Student: What surface does the binder cover on this target, a chemotaxis protein from Streptococcus, or possibly one domain of it?

Target: MKFNTFLIAGLLTASAVLLYEKKDRVIAQLSETKNSIDGIQTSLANIKKNIDIIQSQQHILKNLNQELSYKGHVFNNEIQAHINEIKNISAKYQTTDK

Starting binder, a 78-residue minibinder: SAALTRIIKALTLIDANLAKIIKNTTKIMKNAKGKKGGKEIIKAAKRIIKSTKGFRASVKAFKATVERLRAEEEAQNN

Structure prediction before any mutation:
């Protein structure tokens, strides 16, 4: 069956209005999760800062500083990947509120 | 030495921030419960907690090593 061009335009317009209203509601609900994600990002920055302080003492603990820096880098990459996954899932389901 | 003490302090601050990551990740899990896509968010958040606990174990081991080296340095200065 063919869809009427005016009916399709009406459905697209109504869908856009519904998406706009859900966006406002979703933004309000995401505020708490955004704050938690921001807190995690702050903690990662603080960890990097303190790893850099440890590296500045390299003359005493060269091998330990190198191992910690590597493990810190791997950890940061893993956390960023999982945070991005959470952001993508949250964005995917913003418009399907039931 | 002063250098070893600075390293121990920095490792302590790293561990404190790893604990904060666990706390904030737990809040993300609580906020995702019962929502569409929430099951997948909780799964990713559990992986964050697992990885964070693994890194905490490494940080604690590094701190213990540096504390031992500081204690050995102090004993040799007697």
């Amino acid at each position: 069956m063919k869809f009427n061009t005016f009916l399709i335009a009406g459905l697209l317009t109504a869908s856009a209005v519904l998406l706009y209203e859900k966006k406002d509601r979703v933004i309000a609900q995401l505020s708490e999760t955004k704050n938690s994600i921001d807190g995690i990002q702050t903690s990662l920055a603080n960890i990097k800062k303190n790893i850099d302080i440890i590296q500045s003492q390299q003359h005493i603990l060269k091998n330990l500083n190198q191992e910690l820096s590597y493990k810190g880098h791997v950890f940061n990459n893993e956390i960023q990947a999982h945070i991005n996954e959470i952001k993508n899932i949250s964005a995917k389901y913003q418009t399907t509120d039931k | 030495s002063a250098a070893l003490t600075r390293i121990i302090k920095a490792l302590t601050l790293i561990d404190a921030n790893l604990a904060k990551i666990i706390k904030n990740t737990t809040k993300i899990m609580k906020n995702a419960k019962g929502k569409k896509g929430g099951k997948e968010i909780i799964k990713a958040a559990k992986r964050i907690i697992k990885s964070t606990k693994g890194f905490r174990a490494s940080v604690k081991a590094f701190k213990a090593t540096v504390e031992r080296l500081r204690a050995e340095e102090e004993a040799q200065n007697n």

Tutor: Its two helices lie along two target helices, rich in isoleucine and leucine, and the loop joining them. All structures and outcomes here are computed by a prediction model, with no laboratory measurement. Substitutions are in the binder, and the residues they touch are the target's. Each mutant is compared with the parent, the best design so far.

Student: Take R47K/F62H. In the second helix, R47 rests on H82, and F62 on L64, E67, L68 and K71.

Tutor: It is predicted to be harmless, so the parent stays. K47 keeps H82. H62 touches fewer residues but hydrogen-bonds to N65 and the L64 backbone, perhaps compensating.

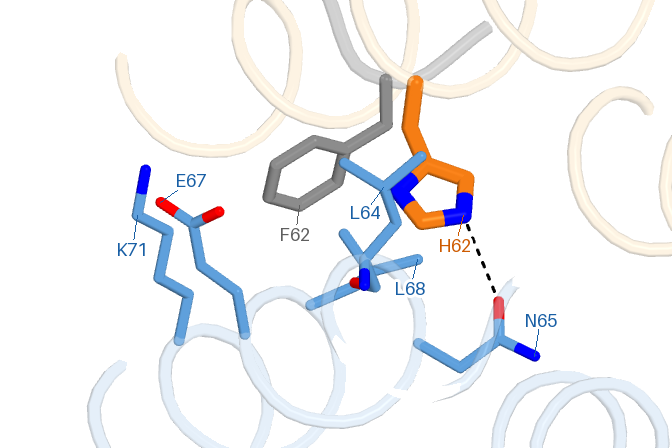
F62H beside target L64, N65, E67, L68 and K71, with the old side chain gray, the new orange and target residues blue. These views use one predicted model apiece and draw its polar contacts as dashes; the text goes by what most predictions agree on, which may be fewer bonds.

Student: And R6K/N31S, in the first helix? R6 hydrogen-bonds to Q57, while N31 grazes E32 and T33.

Tutor: The modelled interface is about level. K6 trades its bond for contact with I53 and S31 stays peripheral, so that bond seems dispensable.

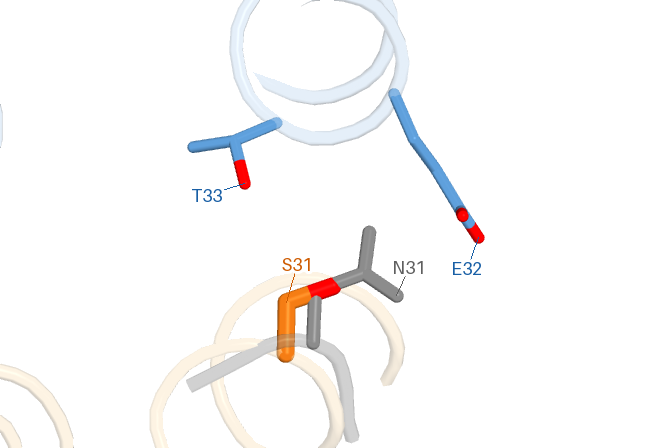
N31S near target E32 and T33.

Student: K35E/E40R reverses two charges. Loop residue K35 brushes Q29, and E40 brushes I89 and Y93.

Tutor: No real change is expected. E35 hydrogen-bonds to Q29, and R40 lies on I89 but near the target's positive K92, so gains and repulsion may cancel.

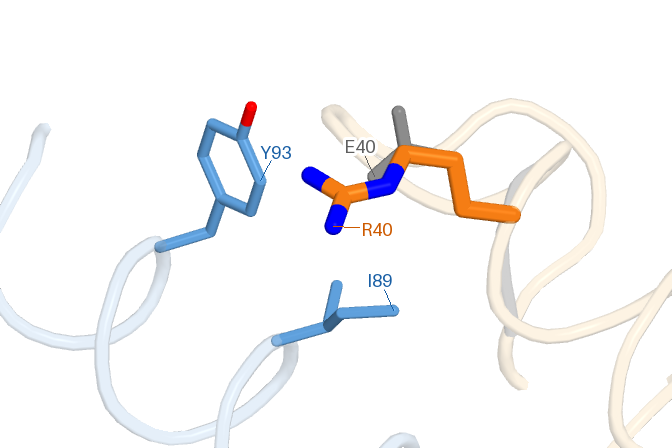
E40R near target I89 and Y93.

Student: What about L69V, where the leucine only skims L61?

Tutor: That is predicted to be harmless. Valine skims L61 too, so there was probably little to lose.

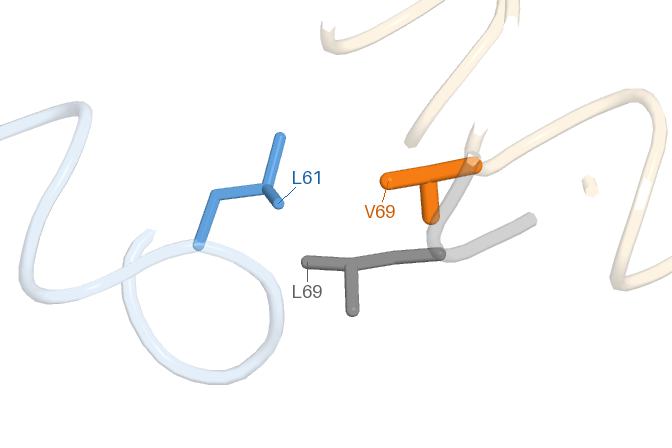
L69V near target L61.

Student: In S1H/L13I/E40R, S1 has no steady partner, L13 meets N50, and E40 brushes I89 and Y93.

Tutor: It should neither help nor hurt, by prediction. H1 stays free, the similarly sized I13 keeps N50, and R40 again finds I89. The starting design remains the parent.

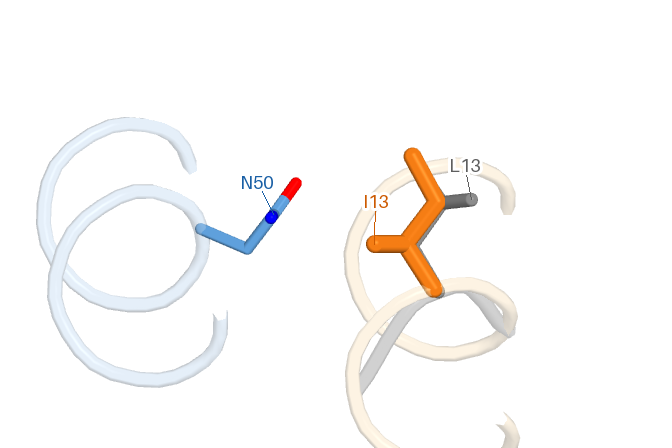
L13I beside target N50.

Student: How does A10N/I41M/I48F fare? A10 sits on N50 and I54, I41 on I86 and I89, and I48 on I79, H82 and I83.

Tutor: The modelled interface deteriorates. N10 hydrogen-bonds to N50, M41 adds S90 and F48 adds I40, but binder I21 and S51 lose F75. The bulkier side chains may disturb neighbouring packing.

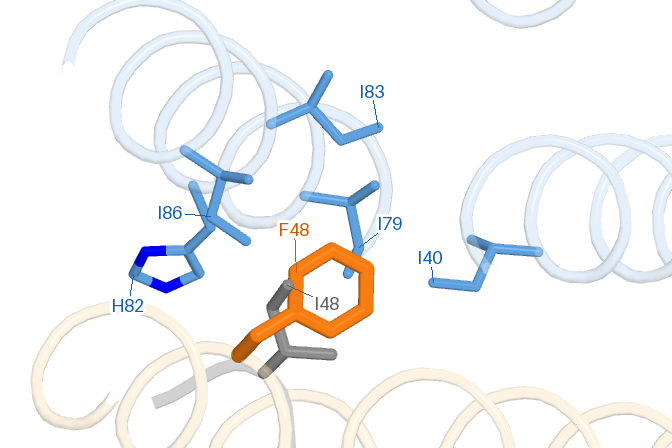
I48F among target I40, I79, H82, I83 and I86.

Student: Consider L13N/N24V/I28P. L13 touches N50, N24 touches S36 and I40, and I28 touches S36, I37 and I86.

Tutor: This is expected to hurt, and the model cannot place the binder reliably. Helix-breaking proline is a plausible cause, though it isn't tested alone.

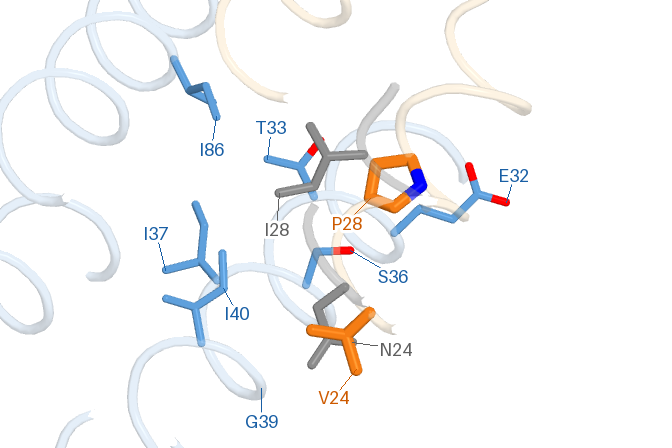
I28P and N24V near target S36, I37, I40 and I86.

Student: What of L4Y/F62H? L4 leans on L61, and F62 on L64, E67, L68 and K71.

Tutor: The modelled interface improves, making this the parent. Y4 spans I60 and L61, while H62 keeps both leucines and hydrogen-bonds to N65. F62H was in a neutral mutant earlier, which hints at tyrosine's wider coverage without isolating it.

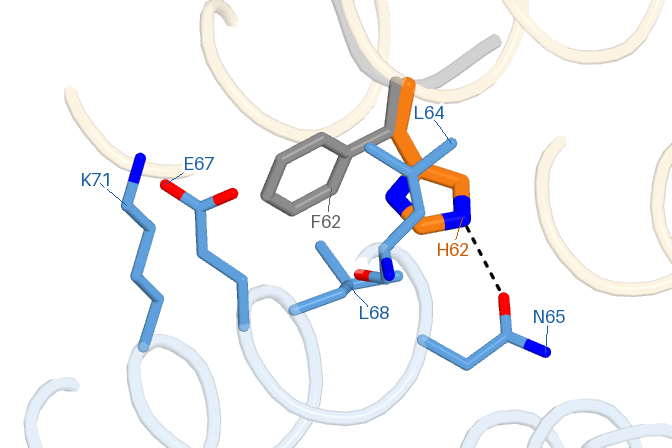
F62H beside target L64, N65, E67, L68 and K71.

Student: With L18Q/K36M/I48F, L18 starts on I47 and F75, K36 on Y93, and I48 on I79, H82 and I83.

Tutor: The combination is predicted to be harmful. M36 keeps Y93, but F48 loses H82, and Q18 leaves F75 and hardly reaches I47. Polar glutamine probably suits that oily patch poorly, and F48 has now featured in two setbacks.

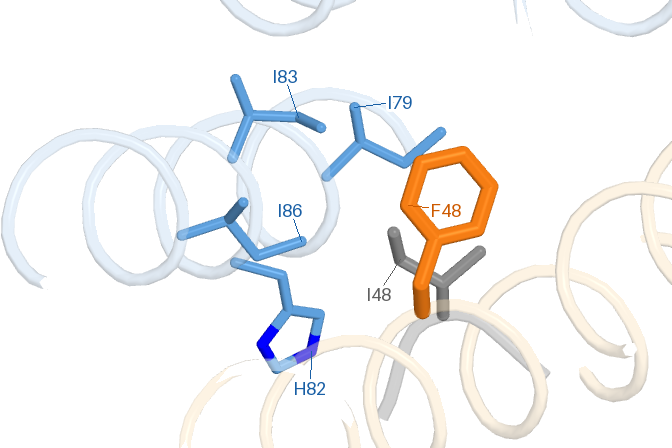
I48F among target I79, H82, I83 and I86.

Student: And I28R/R47F/V66A? I28 contacts T33, S36 and I86, R47 contacts H82, and V66 contacts L61.

Tutor: Here the modelled interface deteriorates and the binder shifts. R28 hydrogen-bonds to Q29 and S90, F47 keeps H82, and A66 loses contact. Accommodating the long arginine may pull binder I7 off I54 and Q57.

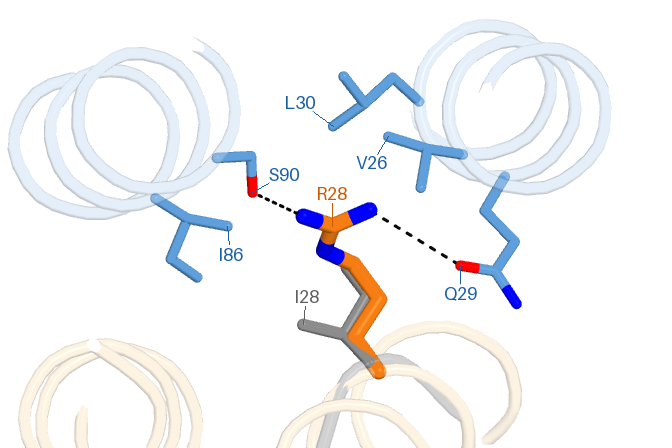
I28R near target Q29, L30, I86 and S90, with the old binder laid onto the new pose.

Student: Take Y4W/F55V/V66N. Y4 covers I60 and L61, F55 covers L68, K71, G72 and F75, and V66 meets L61.

Tutor: It is expected to hurt badly, leaving no trustworthy docked arrangement. Valine probably cannot fill the ring's space, although the other substitutions may contribute.

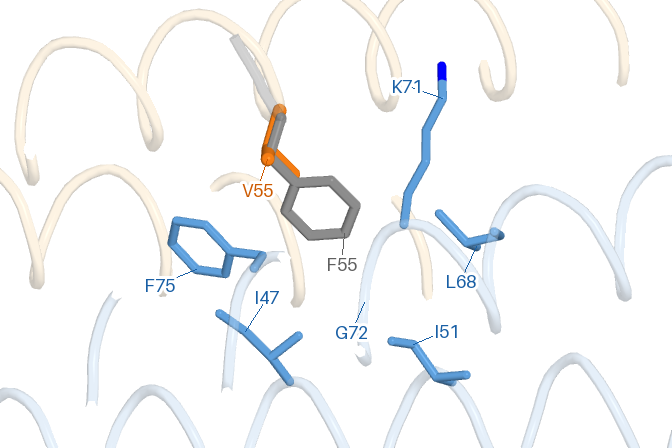
F55V among target L68, K71, G72 and F75.

Student: What does L18Y/G37N do? L18 lies on I47 and F75, and loop residue G37 grazes I89 and Y93.

Tutor: It is predicted to be harmful. Y18 keeps both partners and N37 meets Y93, while binder H62 loses its bond to N65. The contacts offer little explanation; tyrosine may be too large, or the loop may need glycine's flexibility.

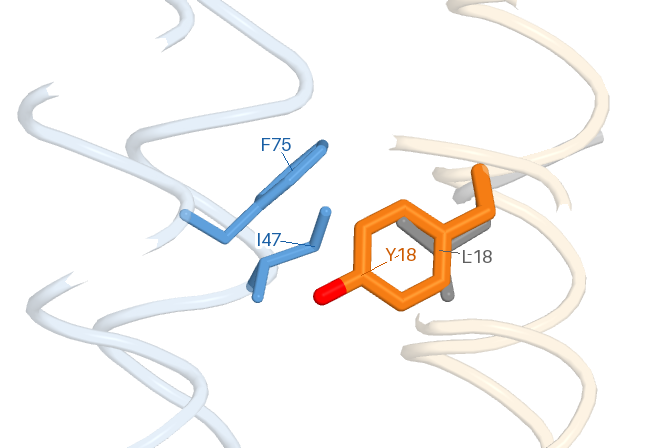
L18Y beside target I47 and F75.

Student: In N24I/F55L/S58V, N24 starts on S36 and I40, F55 on L68, K71, G72 and F75, and S58 barely reaches K71.

Tutor: The modelled interface deteriorates. I24 adds G39 and V58 settles on K71, but L55 retains only F75. That again suggests a need for the broad ring.

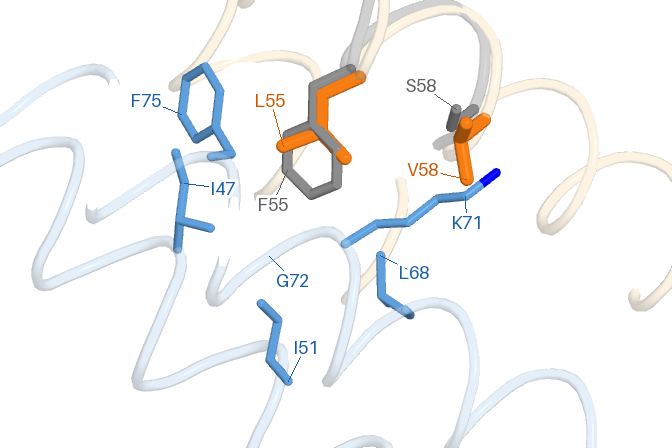
F55L and S58V near target L68, K71, G72 and F75.

Student: And I7E/N24P/T25H? I7 meets I54 and Q57, N24 meets S36 and I40, and T25 skims I40.

Tutor: Expect it to hurt. E7 hydrogen-bonds to N65, P24 keeps its partners and H25 rests on I40. However, a charge beside I54 and L61 and a proline within a helix could both be costly.

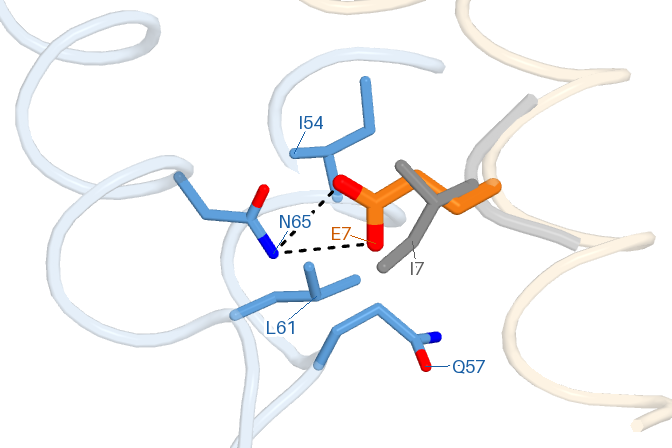
I7E near target I54, Q57, L61 and N65.

Student: What about I7L alone, starting from those I54 and Q57 contacts?

Tutor: The modelled interface improves greatly, and this becomes the parent. L7 keeps the same partners. Binder A10 gains I53, and binder L69 takes over L61 from Y4 and V66. Leucine's shape and stronger helix preference may seat the binder better.

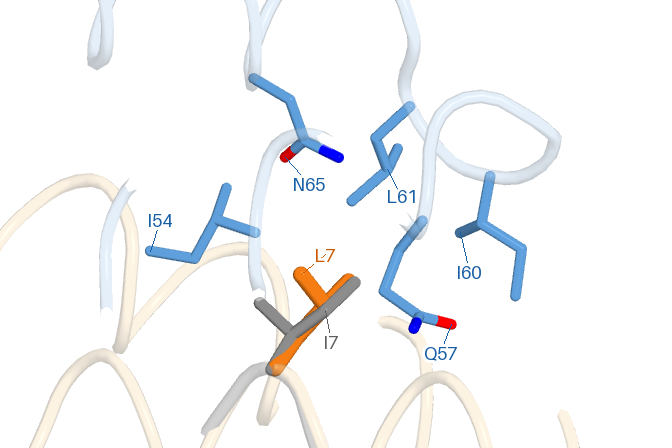
I7L near target I54, Q57, I60, L61 and N65.

Student: Consider L11S/S58V. L11 presses on I54, and S58 brushes L68 and K71.

Tutor: It is predicted to be very harmful. V58 rests on K71, but S11 scarcely reaches I54. Lost hydrophobic contact is a tempting explanation, though unproven.

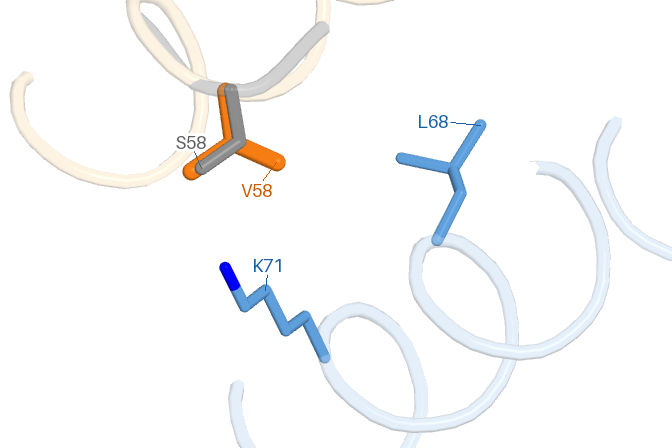
S58V near target L68 and K71.

Student: And L11S/S58V/V66S, from the same parent, where V66 only grazes L61?

Tutor: This is predicted to be helpful, and all three are carried forward. S11 and V58 sit as in the last mutant, S66 still grazes L61, and binder Y4 regains L61. V66S alone separates the two mutants, yet its contacts don't explain the reversal. Losing L11's packing therefore cannot be the whole story.

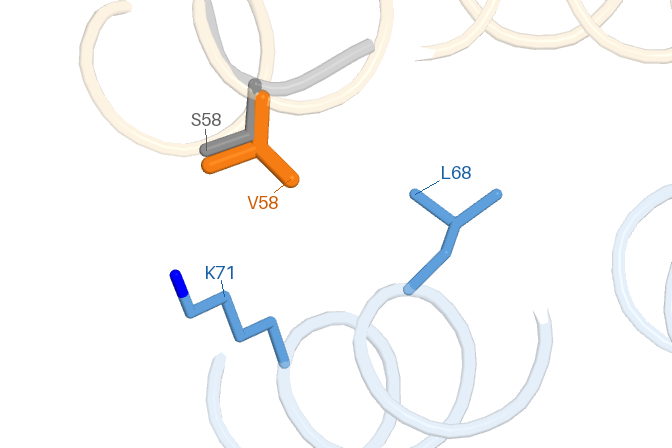
S58V near target L68 and K71.

Student: What happens with N17L/I21F/K36H? N17 hydrogen-bonds to S43 and N46, I21 nestles among I40, S43, L44 and F75, and K36 touches Y93.

Tutor: It is expected to hurt severely, with no dependable placement of the binder. Leucine cannot make those hydrogen bonds and phenylalanine may overfill the pocket, but their effects aren't separable.

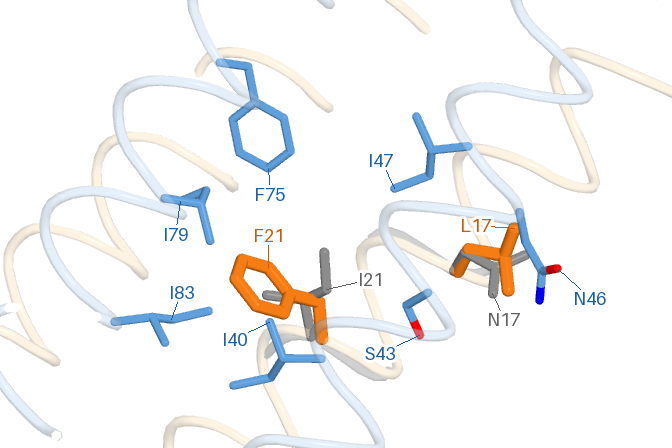
I21F and N17L near target I40, S43, N46, I47 and F75, with the mutant laid onto the parent's pose.

Student: Which design is best overall?

Tutor: The one carrying L4Y/I7L/L11S/S58V/F62H/V66S, whose confidently modelled interface is far better than the start's.

Final binder: SAAYTRLIKASTLIDANLAKIIKNTTKIMKNAKGKKGGKEIIKAAKRIIKSTKGFRAVVKAHKATSERLRAEEEAQNN

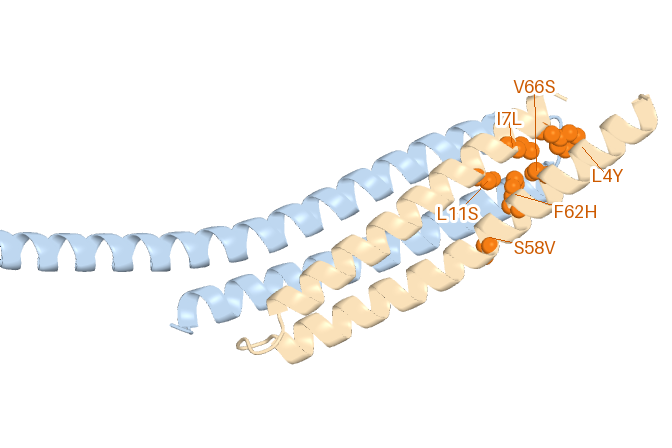
The final complex, with the target pale blue, the binder pale orange and side chains differing from the start as orange spheres.

Student: So what does this target want from a binder?

Tutor: The predictions favor a hydrophobic stripe with polar partners alongside. The clearest preference is leucine at binder position 7, against target I54 and Q57. They also favor Y4 over target I60 and L61, with H62 bonding to target N65.

Evidence elsewhere comes from combined substitutions. It favors keeping the binder's aliphatic L18, I21, I28 and I48 on the target's hydrophobic face, aromatic F55 beside target G72 and F75, and N17 bonded to target S43 and N46. Binder positions 6, 31, 35, 40 and 69 look tolerant.

Avoid helical prolines, larger rings at binder 18, 21 or 48, smaller side chains at 55, and charges at 7 or 28. S11 and V58 are favored only together with S66.